# A nanobody against glutaconyl-CoA decarboxylase subunit gamma

The nanobody covers a patch of strands and adjoining loops on the gamma subunit of clostridial glutaconyl-CoA decarboxylase, where exposed hydrophobic side chains lie among lysines and acidic residues.

Target sequence: MSVAVNAPMAGKLVSIDVKVGDKVKKNDPLATLEAMKMFIKVFSPADGTVAAISAEADTNVDPTKVIMTLE

Starting nanobody: QLQLVESGGGLVQAGGSLRLSCTASGSTYDMGWFRQGPGKEREFVAYIWRRSGGTYYADSVKGRFTISRDNAKNTLYLQMNSLKSEDTAVYYCAALSSPYSRYLDVWGKGTRVTVSS

Predicted structure:
């Protein structure tokens, strides 16, 4: 079933490092977040394929924001 | 251990240009430039993604600075044009030592840039 990937904390989503259709493994880096004067990687919570991307680079996000879904 | 060594700093007049280099002792992943001006906290300058080659800049340097890398030489560059006095700082190179590092975990000792009027 579908797995949501949320932002791990509030920050600016600087880059989405994968695209729809990419196969990913648990702990693969998926996105880069700028928070607390640092660049922080967002990791995949599971194996899967990127089904949809629902956030845009250069926007602010928080843990309620789904960045992408895996199937 | 992965080490980063910056070079190319110096004294330059406002409006001038400098190119900084950062040589890594081994393979790196994403890399970036940061700087610390007199009496200021360290701040972000530029970032480059290993996989995509994409770049990202602080607003204060956008259009004037260019980050690039040469993976064959394990070297990161910062081309600084149209320098201003506020660009005076110690410039630091930083890198991800692993694709699984959560944040930039290796840092150089810095190279000093002084921009005079």
């Amino acid at each position: 079933m579908s797995v949501a990937v949320n932002a791990p904390m509030a920050g600016k989503l600087v880059s989405i490092d994968v695209k729809v259709g990419d196969k990913v493994k648990k702990n693969d880096p998926l996105a880069t977040l700028e928070a607390m004067k640092m660049f922080i990687k967002v990791f995949s919570p599971a194996d899967g394929t990127v089904a949809a991307i629902s956030a845009e680079a250069d926007t602010n996000v928080d843990p309620t924001k789904v960045i992408m879904t895996l199937e | 251990q992965l080490q980063l060594v910056e070079s190319g700093g110096g004294l330059v007049q406002a409006g001038g240009s400098l190119r900084l280099s950062c040589t890594a002792s081994g393979s790196t992943y994403d890399m970036g430039w940061f700087r610390q001006g007199p009496g200021k906290e360290r701040e972000f300058v530029a970032y480059i993604w290993r996989r995509s080659g994409g770049t990202y800049y602080a607003d204060s340097v956008k259009g004037r600075f260019t980050i690039s890398r040469d993976n064959a030489k394990n070297t990161l560059y910062l081309q600084m044009n149209s320098l201003k006095s506020e660009d005076t700082a110690v410039y630091y190179c930083a890198a991800l030592s692993s694709p699984y590092s959560r944040y930039l975990d290796v840092w150089g000792k810095g190279t000093r840039v002084t921009v005079s009027s």

Every verdict on binding, like every structure, comes from prediction rather than measurement. Numbering is sequential along each chain, without an antibody scheme, and residues belong to the nanobody unless assigned to the target. Each variant is made from, and compared with, the incumbent, the best design so far.

## 1. P99E

Q: How does P99E, in the CDR3 loop, fare?

A: It ranks worse, so the starting design stays. P99 only grazes target P29 and F43, and the variant cannot be placed confidently, leaving the cause unclear.

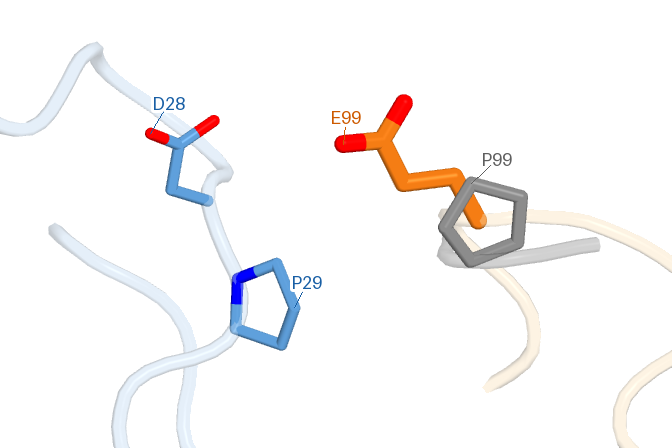
P99E beside target D28 and P29, with the old side chain gray, the new one orange and target residues blue. Throughout, dashed lines are the polar contacts of just the one model drawn; a bond that most other predictions lack is treated as absent in the text.

## 2. Y47I

Q: What does Y47I do, just before CDR2?

A: The variant ranks worse. Y47 rests against target F39, and branched isoleucine may be a poor replacement for that flat ring, though its own position is uncertain.

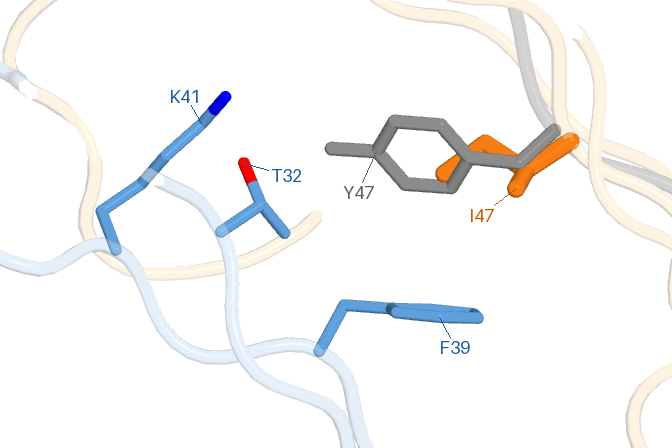
Y47I with target T32, F39 and K41.

## 3. Y100W

Q: What happens when Y100W enlarges a CDR3 ring?

A: Tryptophan ranks worse. Y100 brushes target N27, D28 and F43. The larger ring may not fit there, but no reliable pose is available to confirm this.

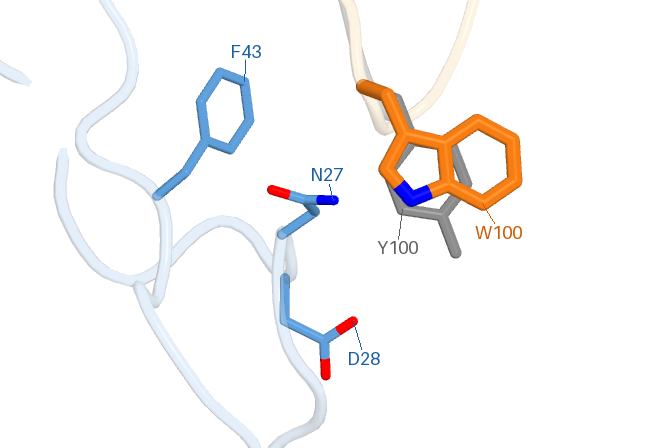
Y100W with target N27, D28 and F43.

## 4. R51K

Q: How does R51K, in CDR2, compare?

A: It ranks worse despite keeping the positive charge. R51 hardly reaches target P29 and the lysine's placement is unsettled, so contacts offer no explanation.

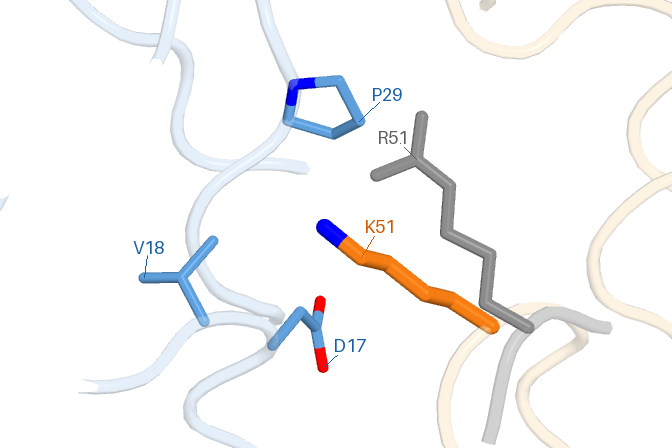
R51K with target D17, V18 and P29.

## 5. W49L, R51N, R102P

Q: What comes of combining W49L and R51N in CDR2 with R102P in CDR3?

A: The combination ranks worse and has no dependable pose. In the incumbent, W49 covers target V14, S15 and T32 and hydrogen-bonds to target D17 and T32. R102 lies against target I40 and F43 and bonds to the backbone of target K41. Losing tryptophan's broad ring is a plausible cost, but no substitution is isolated.

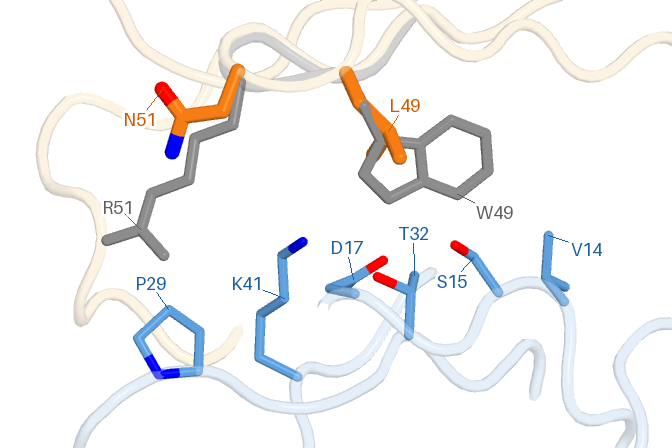
W49L and R51N laid onto the earlier pose, with target V14, S15, D17, P29 and T32.

## 6. D30W

Q: Where does D30W, in CDR1, rank?

A: It ranks worse than the incumbent. D30 forms a salt bridge with target K41, which bulky, neutral tryptophan cannot do. That likely contributes, although the new arrangement is unresolved.

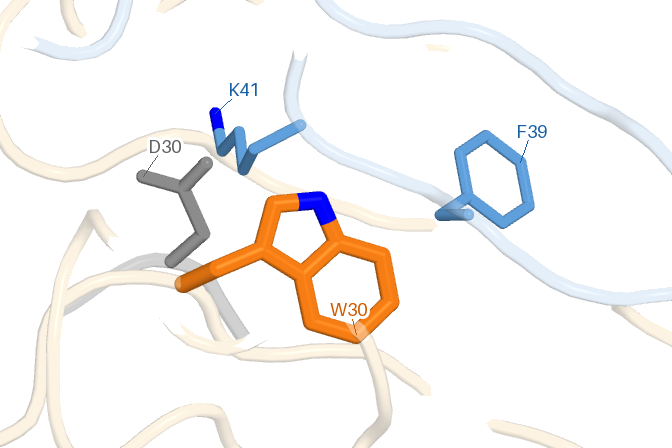
D30W laid onto the earlier pose, with target F39 and K41.

## 7. Y100F, S101N, R102Q

Q: How do Y100F, S101N and R102Q perform together?

A: They rank worse. Y100 and S101 touch the target only lightly, while R102 lies along target I40, K41 and F43. Shorter glutamine might cover that strand less well, but without a trustworthy pose the effects cannot be separated.

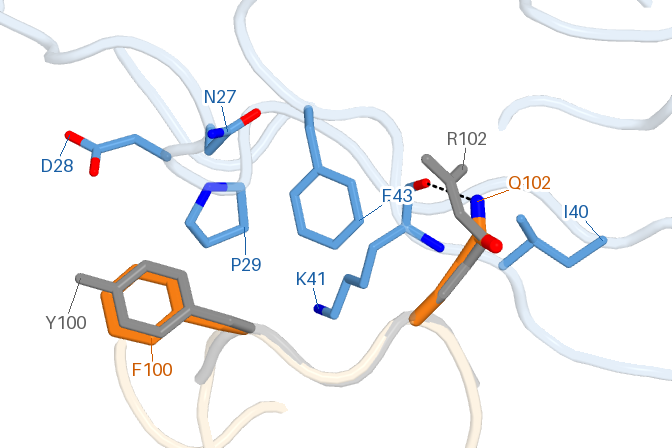
R102Q and Y100F with target N27, D28, P29, I40, K41 and F43.

## 8. Y103K

Q: What follows from Y103K, which trades a CDR3 ring for a charge?

A: This variant probably ranks worse, and the starting design remains. Y103 just skims target F39, and lysine cannot be located with confidence. A charge may suit that hydrophobic spot poorly.

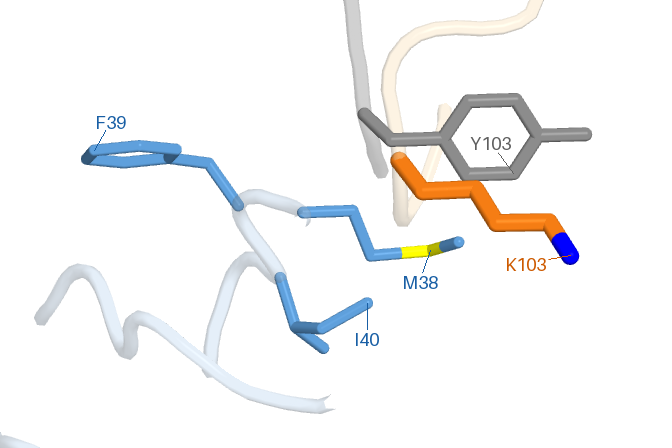
Y103K with target M38, F39 and I40.

## 9. R50K, S101R, R102P

Q: What is the result of R50K, S101R and R102P?

A: The variant ranks better and becomes the incumbent, carrying all three forward. Position 50 has no steady contact before or after, and position 101 still grazes target K41 and F43. P102 keeps the backbone-to-backbone hydrogen bond with target K41 and the packing against target F43, while giving up arginine's other bond and its contact with target I40. Y100 now settles against target P29.

Proline has no backbone NH, but its carbonyl can accept a hydrogen bond, and its ring may steady the loop. It cannot take sole credit, and it also appears in the worse-ranking variant 5.

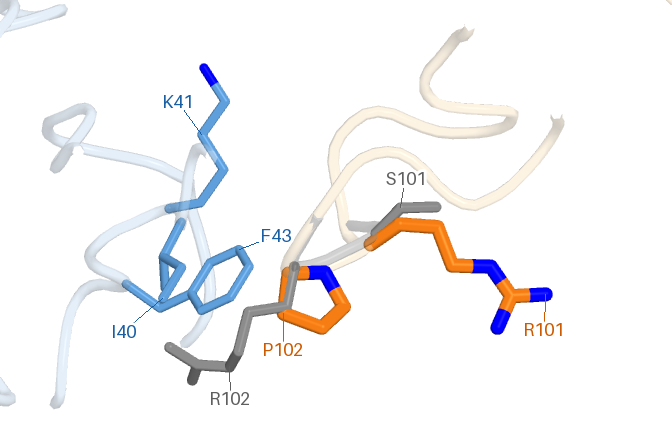
R102P and S101R with target I40, K41 and F43.

## 10. W49T, Y56S, Y100L

Q: How does the design respond to W49T, Y56S and Y100L?

A: It ranks far worse, with no convincing pose. In the incumbent, W49 covers target V14, S15 and T32, and Y100 meets target P29. Y56 hydrogen-bonds to target K12 and E34 while lying on target V14 and F39. Smaller side chains presumably leave much of this surface bare, though each one's share is unknown.

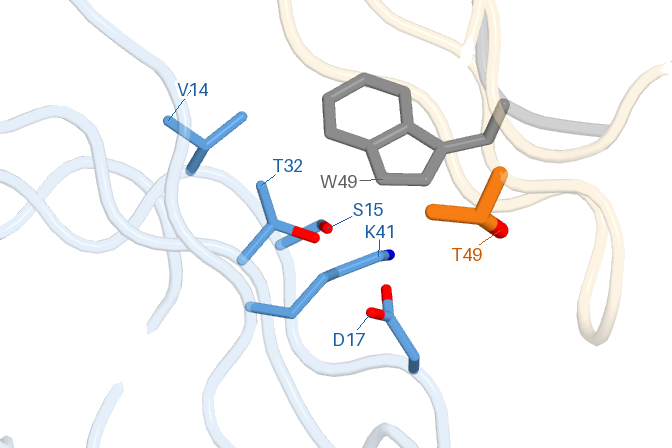
W49T with target V14, S15, D17, T32 and K41.

## 11. L104F

Q: What does L104F do, late in CDR3?

A: Phenylalanine ranks far better and is kept in the new incumbent. Like leucine, it only brushes target F39, so its direct contact does not explain the gain. P99 now packs against target P29, suggesting that the ring may influence how the loop sits.

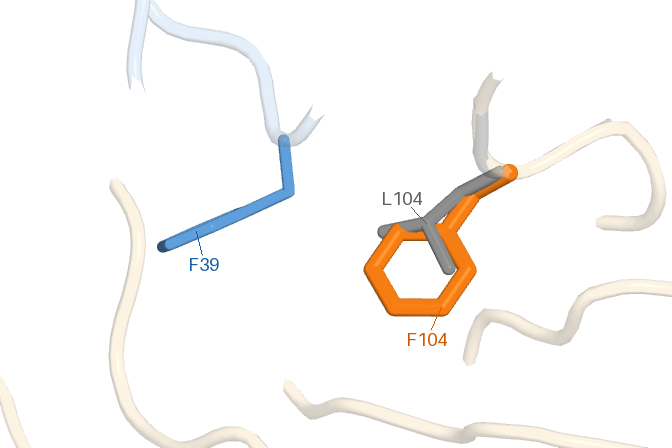
L104F with target F39.

## 12. Y47F

Q: How does Y47F, which removes a hydroxyl, fare?

A: It ranks far worse and cannot be positioned reliably. Y47 packs against target F39 with no evident hydrogen bond to the target, so the hydroxyl's role is unexplained. Taken with Y47I, this suggests a preference for tyrosine itself.

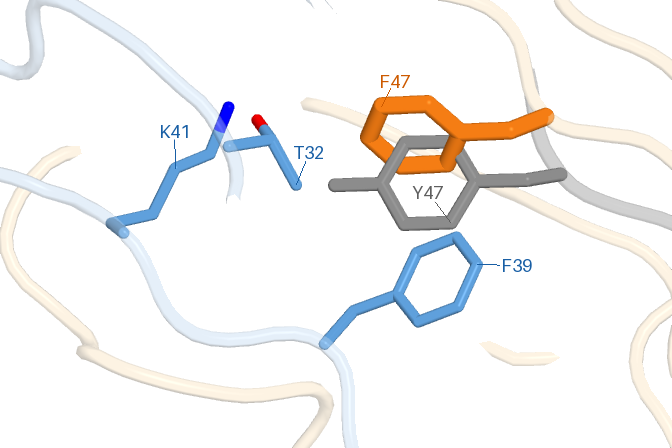
Y47F with target T32, F39 and K41.

## 13. R51A

Q: What is the effect of R51A?

A: The two designs rank about the same, and the incumbent keeps arginine. R51 by now forms a salt bridge with target D22. Alanine loses it, and the packing of P99 against target P29 goes too, so neither contact seems essential.

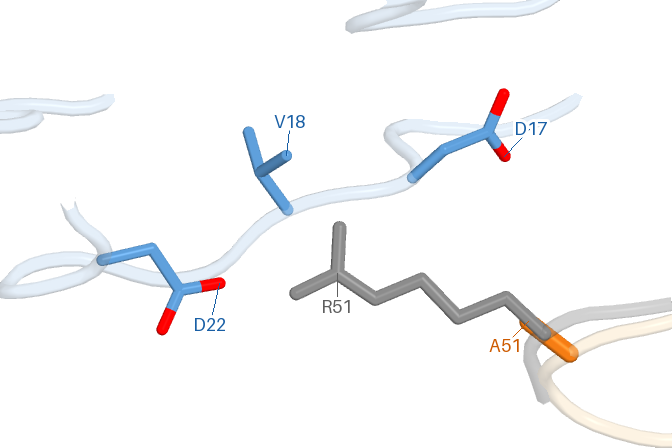
R51A with target D17, V18 and D22.

## 14. R51L, R101S, P102S

Q: Where do R51L, R101S and P102S leave the design?

A: It ranks far worse. The bridge to target D22 and the P99 packing disappear, but R51A tolerates the same losses. S101 still grazes target K41 and F43, and S102 keeps proline's backbone bond and packing with those residues. Contacts therefore explain little; a more flexible loop is one possibility among these combined changes.

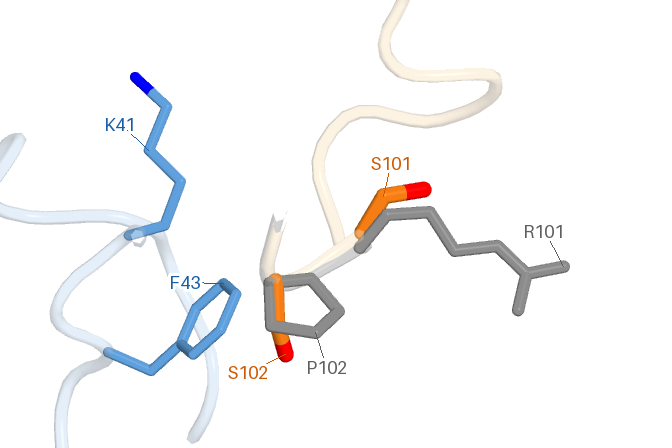
P102S and R101S with target K41 and F43.

## 15. Y100V

Q: How does Y100V compare with the incumbent?

A: Valine ranks far worse. Y100 lies against target N27 and P29, whereas V100 merely skims target N27 and F43, and P99 also loses its packing. Valine seems too short to cover this target loop.

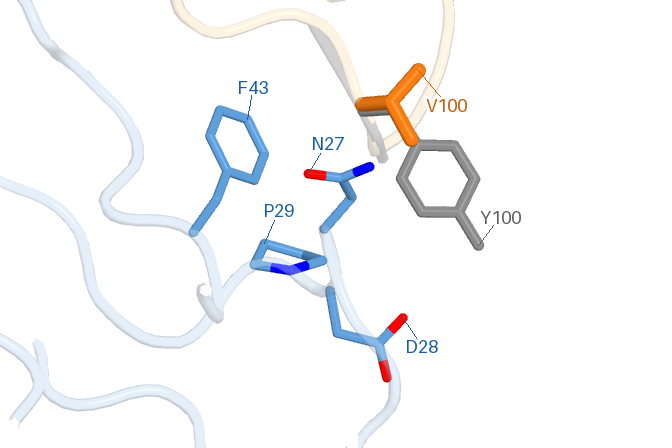
Y100V with target N27, D28, P29 and F43.

## 16. W49S

Q: What happens with W49S?

A: The variant ranks far worse, and its pose is uncertain. W49 spans target V14, S15 and T32 and hydrogen-bonds to target D17 and T32. Serine is polar but has little surface or reach. This lone substitution supports the inference that losing W49 also hurts variants 5 and 10.

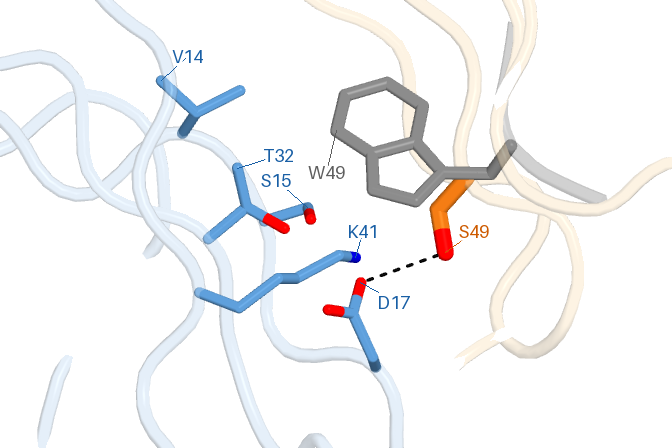
W49S with target V14, S15, D17, T32 and K41.

## 17. P102E, Y103P, F104L

Q: How do P102E, Y103P and F104L fare as a set?

A: Together they rank far worse and yield no clear placement. In the incumbent, P102 holds target K41 and F43, Y103 rests on target M38, and F104 grazes target F39. F104L undoes an earlier gain, and moving the proline may also distort the loop.

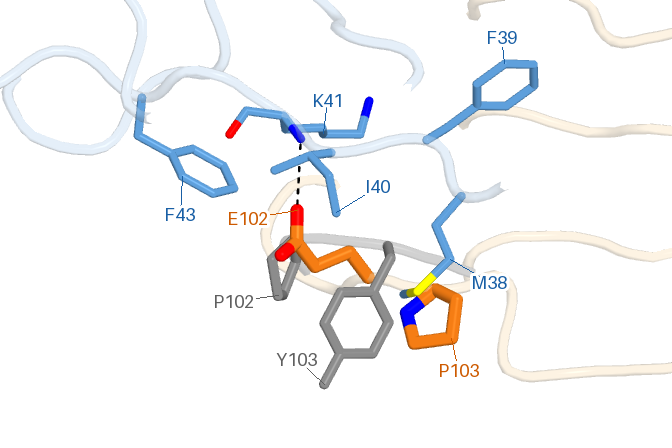
P102E and Y103P with target M38, F39, I40, K41 and F43.

## 18. R51D

Q: What does the charge reversal R51D do?

A: Aspartate ranks far worse. It makes no steady target contact, and the bridge to target D22 and the P99 packing are lost. Since alanine loses both without penalty, repulsion from target D17 and D22 is the likelier cause.

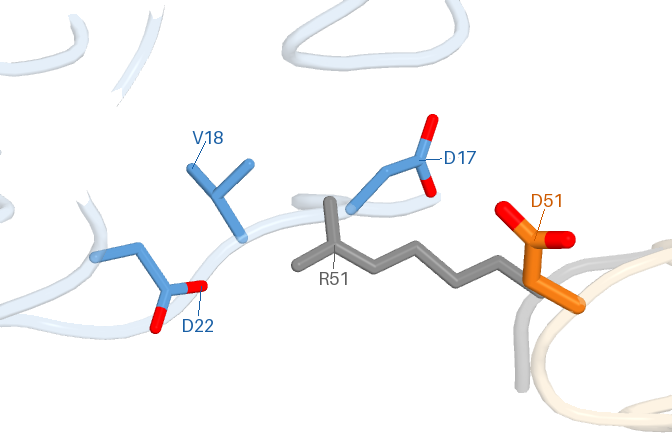
R51D with target D17, V18 and D22.

## The final design

The best design is variant 11, which carries R50K, S101R, R102P and L104F. It ranks far better than the start, and its predicted interface is moderately confident.

Final sequence: QLQLVESGGGLVQAGGSLRLSCTASGSTYDMGWFRQGPGKEREFVAYIWKRSGGTYYADSVKGRFTISRDNAKNTLYLQMNSLKSEDTAVYYCAALSSPYRPYFDVWGKGTRVTVSS

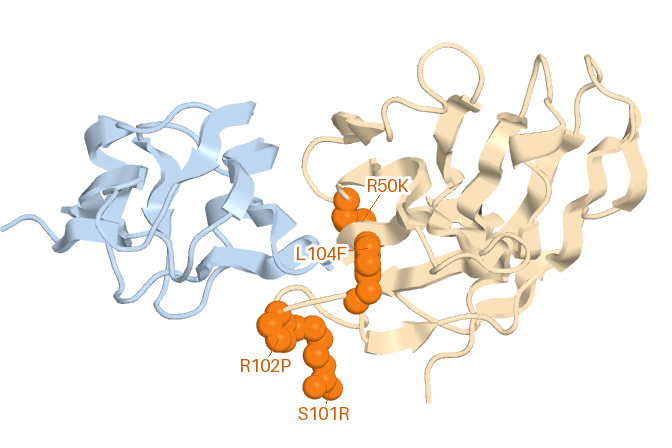
The final complex, with the target pale blue, the nanobody pale orange and side chains that differ from the start as orange spheres.

## What this target wants

The predictions favor aromatic side chains across the target's strands: tryptophan at 49 over target V14, S15 and T32, tyrosine at 47 against target F39, and probably tyrosine at 56, bonding to target K12 and E34. They also favor aspartate at 30 opposite target K41. F34 and F44 on target F39, E41 paired with target K37, and L96 on target K41 add modelled contacts that remain untested.

In CDR3, the predictions prefer P99 and Y100 beside target P29, probably tyrosine at 103 on target M38, and phenylalanine at 104 despite its light contact. Position 102 supplies a backbone bond to target K41, with proline favored in the company of K50 and R101.

They disfavor shrinking the interface aromatics, placing an acid at 51, and even the conservative-looking Y47F and Y100W.